# Design review: a minibinder for an ACT domain-containing protein

This site asks a binder to satisfy the backbone hydrogen bonds of an exposed strand edge while also covering nonpolar side chains and accommodating the charges around them. The target is an ACT domain-containing protein from Actinomycetota.

Target sequence: MPEAASGTLAVAVEARMEGGIYALNRFLMTLQGKRMPVRDLTVGMGPGESVVVALFECEPETARRYMALLSSLEDVREVREAGEVLEVALAATGEGWREAAVRAGVVAHKDGGTVVASGGPGAVEGWLRMLGDGVEDAIRLGPVARPGRGR

The 65-residue starting binder pairs its third strand with that edge and lays its first helix against a target helix.

Starting sequence: MIEKSNEMLSTLQEFLPEIIEKFKKAIEKGEKYARLGEFKLPDMDIEFFKEGDELHIVLRVKEKN

Backbone model:
């Protein structure tokens, strides 16, 4: 049981569900009804499955109680504590993005006119700051969880 | 933080139907990436984004000072 951090911890929880928009709405209503302290939330809604990563501002023990409640929802198939959370940024191609990625410690690649970068919280922010003002229009996705393992 | 959480979630729920319509239109256009909308409020950001066949929603409480 880690006790390194005290007081206000952020715990990332990943939930996978079926049922599209209606299931998502019920999930959100549960977060509200139980007054769960969600700080950040990312939803990826695909054709057959939706994934929600929520960052709860609470102790790990409290997050486990929230996870049990969320697991009880009809459309929710799996709830787990995410081990490593990432941020993803999509930014317009510009000079120096590759060098900045090395310095910031993010993984980046070019996809057409867009550079896609991923890394830990803060690393992506650092990457964007190194790119300068032109990245104010960057799309930032996160928190997201690594599938299964962080490697 | 709980009050901000509830406000953020309520705002998302209010706009979901509109965003779903925009997502469907973006699917018809066949774009790989598309911004569907955003709400930049004094204390929170909500962004809606299409990537492939997925709708992404990102909510962040803004930290001040």
């Amino acid at each position: 049981m880690p006790e390194a951090a005290s007081g206000t911890l952020a715990v990332a929880v990943e939930a996978r569900m079926e049922g599209g928009i209606y299931a998502l709405n019920r999930f959100l209503m549960t977060l509200q009804g139980k007054r769960m302290p969600v700080r950040d939330l990312t939803v990826g809604m695909g054709p057959g499955e939706s994934v929600v990563v929520a960052l709860f501002e609470c102790e790990p023990e409290t997050a486990r109680r929230y996870m049990a409640l969320l697991s009880s929802l009809e459309d929710v198939r799996e709830v787990r504590e995410a081990g490593e959370v990432l941020e993803v940024a999509l930014a317009a191609t510009g000079e120096g993005w590759r060098e900045a990625a090395v310095r910031a410690g993010v993984v980046a690649h070019k996809d057409g006119g867009t550079v896609v970068a991923s890394g830990g919280p803060g690393a992506v922010e650092g990457w964007l700051r190194m790119l300068g003002d032109g990245v104010e229009d960057a799309i930032r996705l996160g928190p997201v969880a690594r599938p299964g393992r962080g490697r | 933080m709980i009050e901000k959480s509830n406000e953020m979630l309520s705002t998302l729920q209010e706009f979901l139907p509109e965003i779903i319509e925009k997502f469907k239109k973006a699917i018809e256009k066949g774009e790989k990436y598309a911004r569907l909308g955003e709400f930049k409020l004094p204390d929170m950001d909500i962004e809606f984004f299409k990537e492939g066949d997925e709708l992404h929603i990102v909510l962040r409480v803004k930290e001040k000072n």

All structures and outcomes here are computed, and none has been checked by experiment. Each trial mutates the parent, meaning the best binder so far.

## The paired strands and the neighboring helix

Trial 1 changes His56 to Lys in the binder's third strand, where the histidine rests on target Leu141. Predicted affinity improves, and Lys56 is carried forward. The lysine keeps that contact and also reaches target Gly44, probably because its slender, flexible chain can lie along both residues.

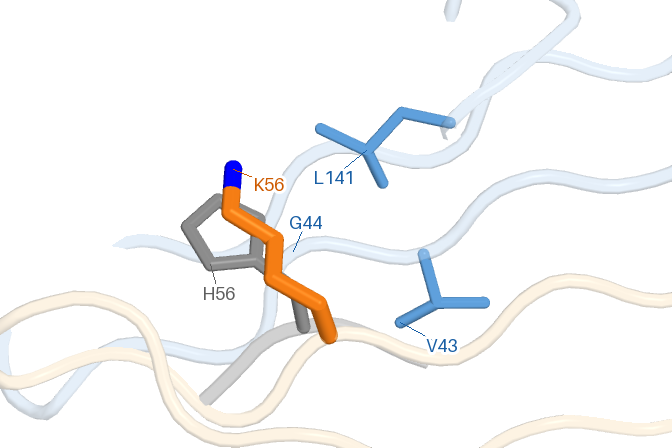
His56 to Lys, with the old side chain in gray, the new one in orange, and target Val43, Gly44 and Leu141 in blue. Dashes in these pictures mark polar contacts in a single prediction; the discussion ignores those that don't recur across predictions.

Trial 2 combines Leu9 to Ala with Glu47 to Asp. The helical leucine sits against target Leu31 and Gln32, while the second-strand glutamate grazes target Arg140. The modelled hold is looser than the parent's, and neither mutation is kept. Ala9 touches target Met29 instead, and binder Ser5 loses its hydrogen bond to the target Val38 backbone. Lost nonpolar bulk is a plausible cause, but the two mutations cannot be separated.

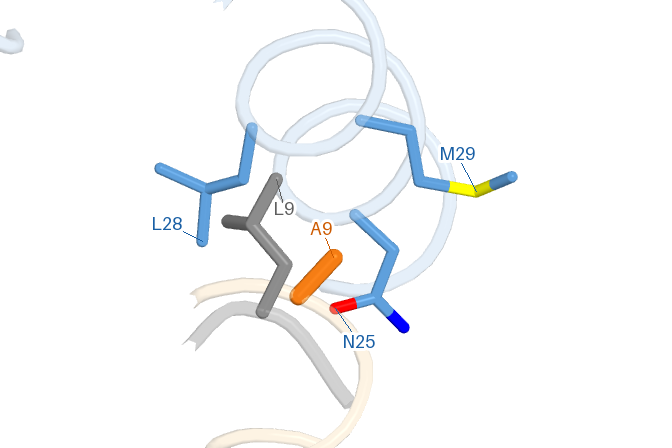
Leu9 to Ala near target Asn25, Leu28 and Met29, with the old binder laid onto the new pose.

Trial 3 changes Phe49 to Tyr in the second strand, where the ring covers target Ile139 and Leu141. The mutation is predicted to impair binding. Tyrosine touches the same pair, but binder Tyr33 loses target Asp111 and Thr114. Accommodating a hydroxyl on this nonpolar patch may shift the binder's sheet.

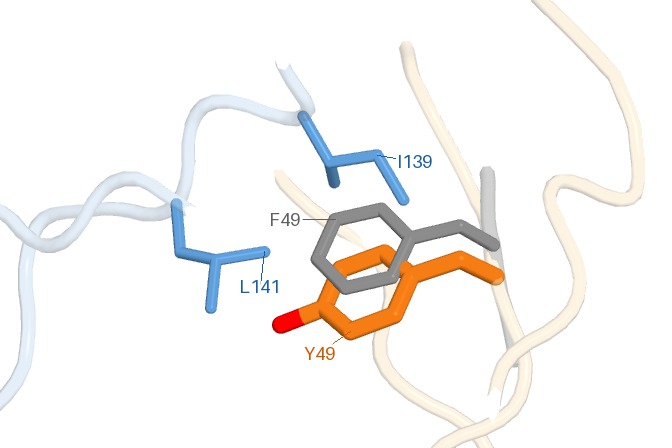
Phe49 to Tyr beside target Ile139 and Leu141.

Trial 4 changes Ile57 to Gly, at a third-strand residue that meets target Val43 through both backbone pairing and side-chain packing. Relative to the parent, the prediction strongly disfavors complex formation. No reliable bound arrangement emerges, so new contacts cannot be described. Glycine removes the side chain and frees the backbone, and either could undermine the pairing.

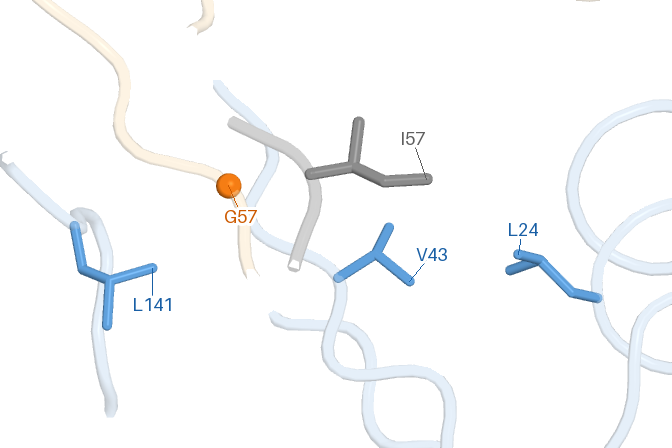
Ile57 to Gly near target Leu24, Val43 and Leu141, with the variant laid onto the earlier design's pose.

Trial 5 changes Lys56 to Arg, where the lysine lies against target Gly44 and Leu141. Predicted affinity falls, so lysine stays. Arginine only brushes target Val43 and Gly44, and binder Arg60 loses a hydrogen bond to the target Arg140 backbone. Since the charge is unchanged, the broad guanidinium group probably fits less well.

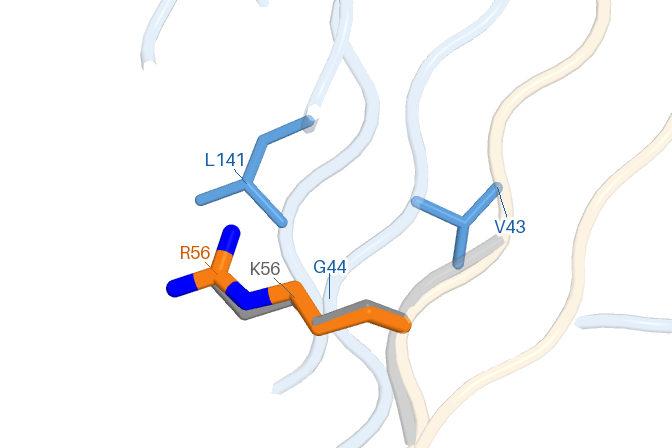
Lys56 to Arg beside target Val43, Gly44 and Leu141.

## The sheet face and its borders

Trial 6 changes Glu51 to Ile in the second strand, where the glutamate scarcely reaches target Leu90 and Leu141. The computed hold tightens, and Ile51 joins the parent. Isoleucine settles against both leucines. A nonpolar, beta-branched residue likely suits both this surface and the strand better than a carboxylate does.

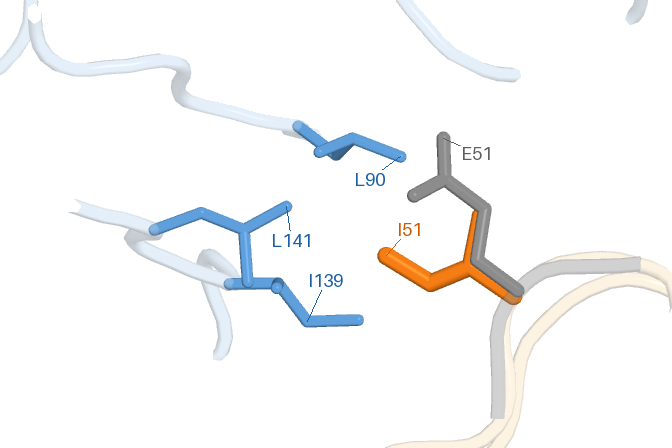
Glu51 to Ile beside target Leu90, Ile139 and Leu141.

Trial 7 changes Lys32 to Val, at a loop residue that forms a salt bridge with target Asp111. Binding appears severely impaired in the model. Valine finds no lasting partner, and neighboring binder Tyr33 also loses its hydrogen bond to that aspartate. The charge pair may help position this whole corner of the binder.

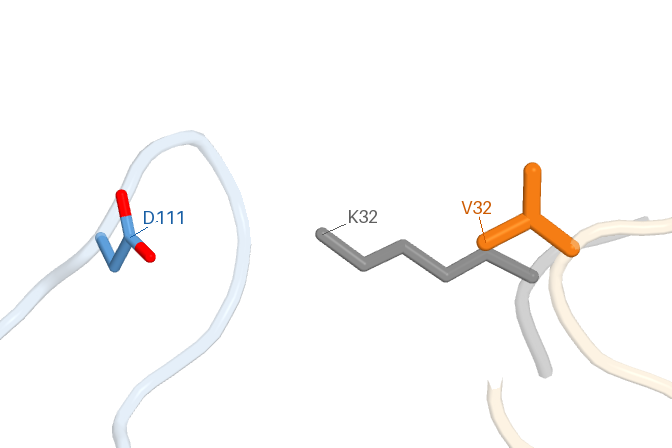
Lys32 to Val near target Asp111.

Trial 8 combines Leu16 to Thr with Ile57 to Tyr. The helical leucine touches target Ile21, and the isoleucine pairs with and leans on target Val43. Complex formation is predicted to be far less favorable, and no dependable pose results. Tyrosine may be too bulky at the strand edge and threonine too small and polar on the helix, but neither can be blamed alone.

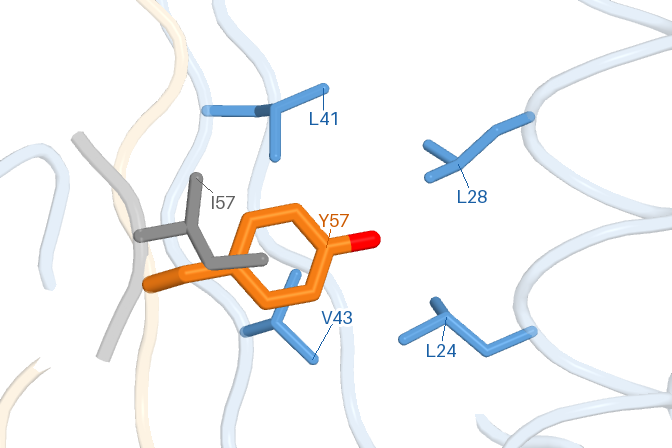
Ile57 to Tyr among target Leu24, Leu28, Leu41 and Val43.

Trial 9 changes Tyr33 to Glu in the first strand. The tyrosine lies on target Leu90 and Thr114 and hydrogen-bonds to target Asp111. Predicted affinity drops sharply. Glutamate makes no persistent contact, the salt bridge from binder Lys32 disappears, and binder Arg35 releases the backbone of target Asp137 and Ala138. Losing the ring and placing an acid near an aspartate probably both contribute.

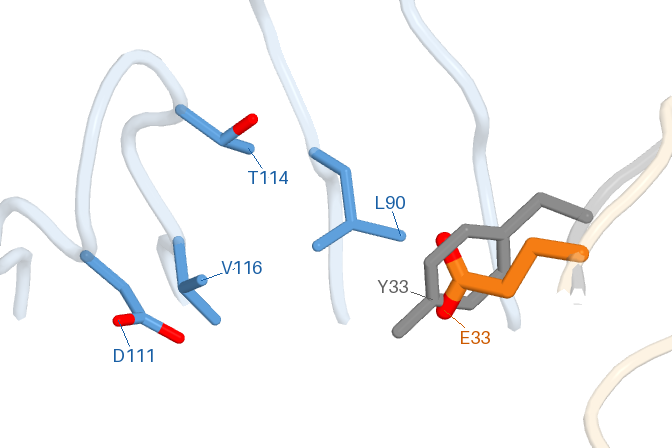
Tyr33 to Glu near target Leu90, Asp111, Thr114 and Val116.

Trial 10 changes Phe49 to Lys, replacing the ring over target Ile139 and Leu141. The modelled hold is much looser than the parent's. Lysine keeps target Ile139 and hydrogen-bonds to the target Arg140 backbone, but leaves Leu141, while binder Lys32 and Tyr33 lose their bonds to target Asp111. Together with the tyrosine result, this suggests that the patch prefers a wholly nonpolar partner.

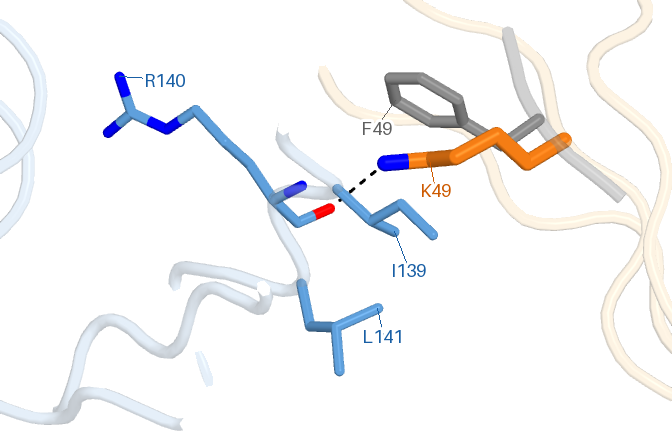
Phe49 to Lys beside target Ile139, Arg140 and Leu141.

Trial 11 changes Lys56 to Leu at the contact with target Gly44 and Leu141. The mutation is expected to impair binding greatly, so the parent remains the design with Lys56 and Ile51. Leucine only skims target Val43, Gly44 and Leu141, and binder Ile51 loses its packing on the last of these. As with arginine, shape may be the problem, here a shorter, branched chain.

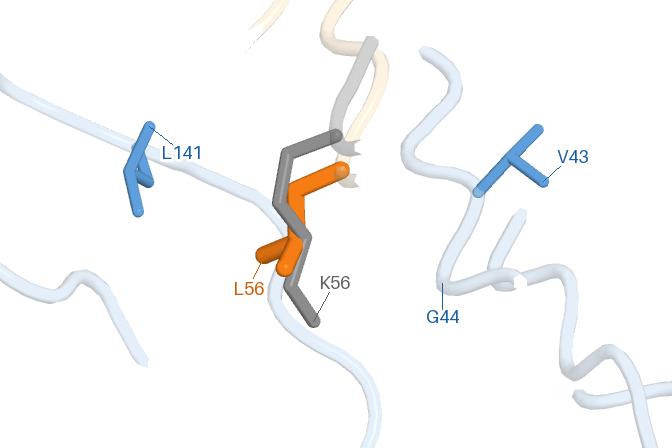
Lys56 to Leu beside target Val43, Gly44 and Leu141.

## The helix and the strand edge

Trial 12 changes Met8 to Ala in the helix, where the methionine touches target Val38. The prediction favors complex formation relative to the parent, and Ala8 is kept. Alanine has no stable target contact, but binder Asn6 and Gln13 gain hydrogen bonds to target Gln32, and binder Pro17 meets target Ile21. Binder Met1 and Ser5 give up contacts, so the smaller residue may let the helix reseat.

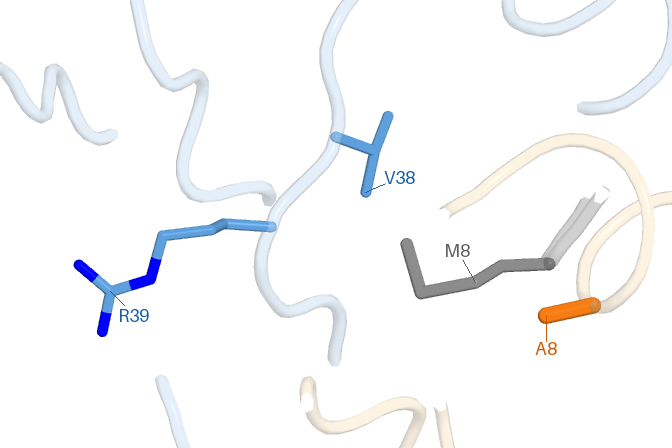
Met8 to Ala near target Val38 and Arg39.

Trial 13 changes Leu59 to Lys in the third strand, where the leucine pairs with the backbone of target Leu41 and packs against it. Predicted affinity is badly compromised. Lysine preserves both interactions and adds a hydrogen bond to the target Arg39 backbone, yet binder Ser5 and Asn6 lose contacts with target Val38 and Gln32, respectively. Placing a charge in a nonpolar seam likely costs more than the new bond returns.

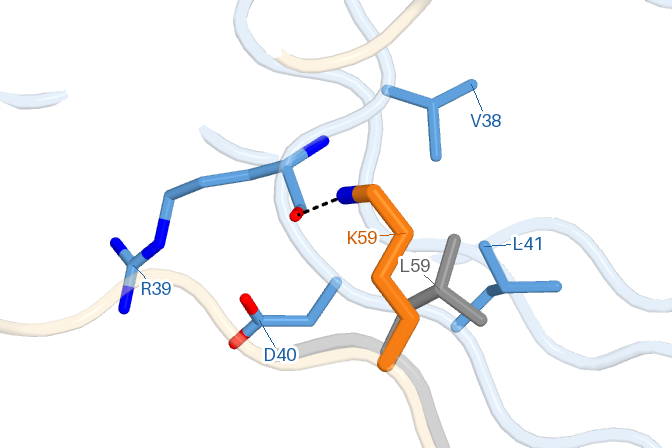
Leu59 to Lys beside target Val38, Arg39, Asp40 and Leu41.

Trial 14 changes Glu54 to Gln at the start of the third strand, in light contact with target Gly44, Met45 and Gly46. The computed hold stays about as it was, and the parent is retained. Glutamine sits more closely on the latter two residues, and binder Asp53 reaches target Pro47. The negative charge seems to matter little here.

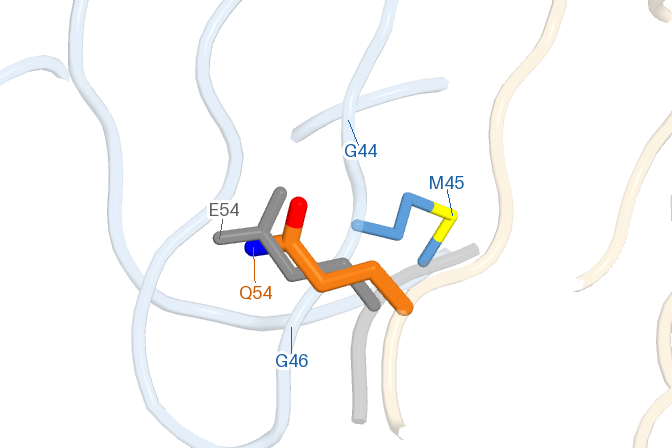
Glu54 to Gln beside target Gly44, Met45 and Gly46.

Trial 15 changes Ile20 to Met, at a helix position touching target Ile21 and Met45. The mutation has no evident effect on predicted binding and is not kept. Methionine retains only the Met45 contact, suggesting some latitude in the shape of this nonpolar residue.

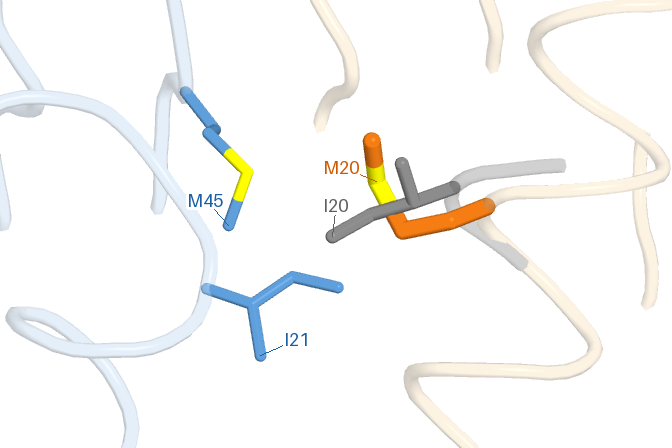
Ile20 to Met near target Ile21 and Met45.

Trial 16 changes Glu54 to Val, again replacing the glancing contact with target Gly44, Met45 and Gly46. Modelled complex formation is essentially unaffected, so glutamate stays. Valine rests on target Gly44, and binder Val58 gains target Thr42. With acidic, neutral polar and nonpolar residues faring alike, the position looks permissive.

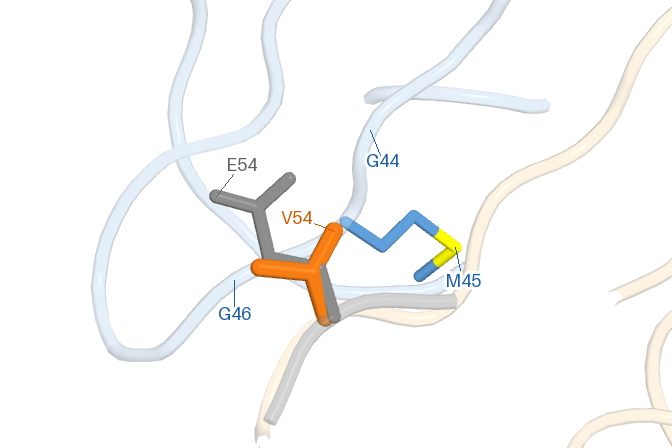
Glu54 to Val beside target Gly44, Met45 and Gly46.

## Around target Arg39

Trial 17 combines Phe39 to Ile in the first strand with Met44 to Phe in the second. The old phenylalanine has no consistent target contact, and the methionine just reaches target Val38 and Arg39. Predicted affinity improves, and both mutations are carried forward. Neither new residue holds a target contact, although binder Met1 regains target Arg39 and Glu57, and binder Glu3 forms a salt bridge with target Arg35. Repacking within the binder is possible, but the contacts give no direct explanation, and neither mutation earns separate credit.

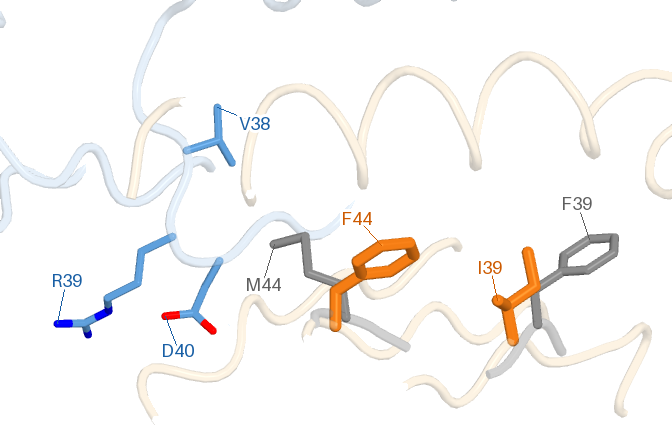
Met44 to Phe and Phe39 to Ile, shown with target Val38, Arg39 and Asp40.

Trial 18 changes Leu59 to Ser, at the leucine that pairs with and covers target Leu41. The modelled hold loosens, and leucine stays. Serine keeps the backbone pairing but loses the packing. Read alongside the lysine variant, this suggests that the position needs nonpolar bulk as well as hydrogen bonds.

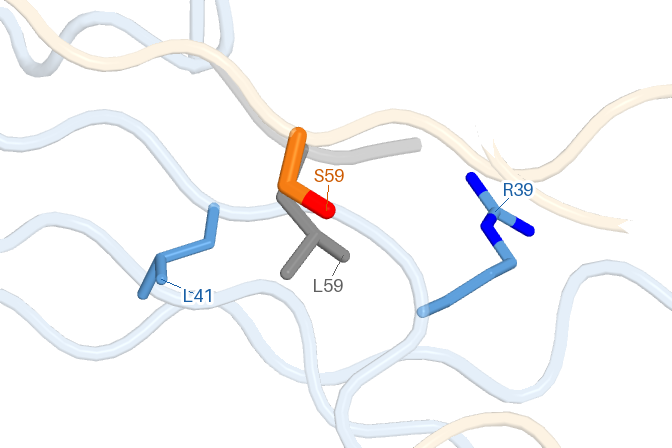
Leu59 to Ser beside target Arg39 and Leu41.

Trial 19 changes Val61 to Arg in the third strand, where the valine pairs with and rests against target Arg39. Predicted complex formation is about the same as the parent's, and the mutation is not adopted. Arginine keeps those contacts, adding a backbone hydrogen bond to target Asp40 and a salt bridge to target Glu57. Repulsion from target Arg39 may cancel the gain.

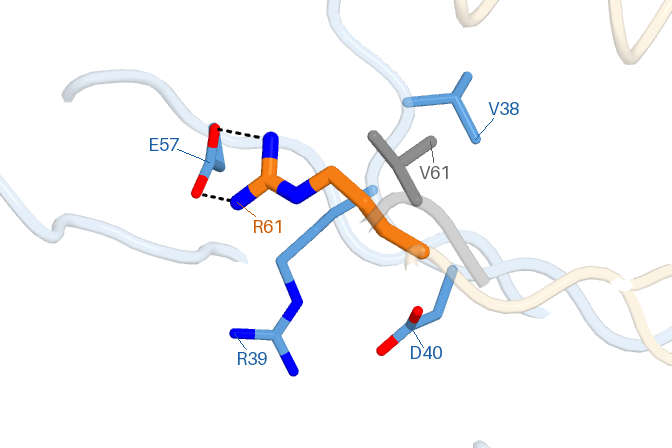
Val61 to Arg among target Val38, Arg39, Asp40 and Glu57.

## The whole interface

The best design overall comes from trial 17 and carries Met8 to Ala, Phe39 to Ile, Met44 to Phe, Glu51 to Ile and His56 to Lys. Its predicted binding is far better than the starting design's, and its interface is modelled with confidence.

Final sequence: MIEKSNEALSTLQEFLPEIIEKFKKAIEKGEKYARLGEIKLPDFDIEFFKIGDELKIVLRVKEKN

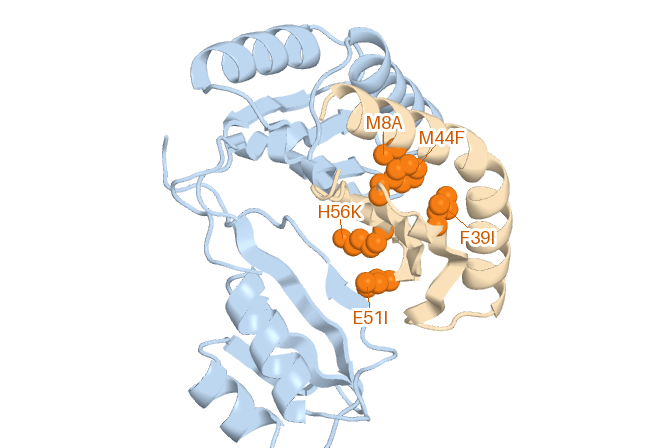
The final complex, with the target in pale blue, the binder in pale orange and the side chains that differ from the start as orange spheres.

The predictions favor a binder whose positions 55, 57, 59 and 61 pair with the backbone of target Met45, Val43, Leu41 and Arg39. The middle of that strand does best with aliphatic side chains, Ile57 and Leu59, while Lys56 is preferred to histidine, arginine or leucine. Across the sheet, they favor nonpolar binder Phe49 and Ile51 on the patch around target Leu141, binder Tyr33 over target Leu90 and Thr114, and binder Lys32 opposite target Asp111.

On the binder's helix, the models prefer a small residue at position 8 and support keeping Leu9 and Leu16, although those leucines are varied only alongside other mutations. Binder Ile39 and Phe44 are likewise supported only as a pair. Positions 20, 54 and 61 tolerate the substitutions tried.

The predictions argue against glycine at binder position 57, polar or charged groups at 49 and 59, an acid at 33, and removing the lysine at 32.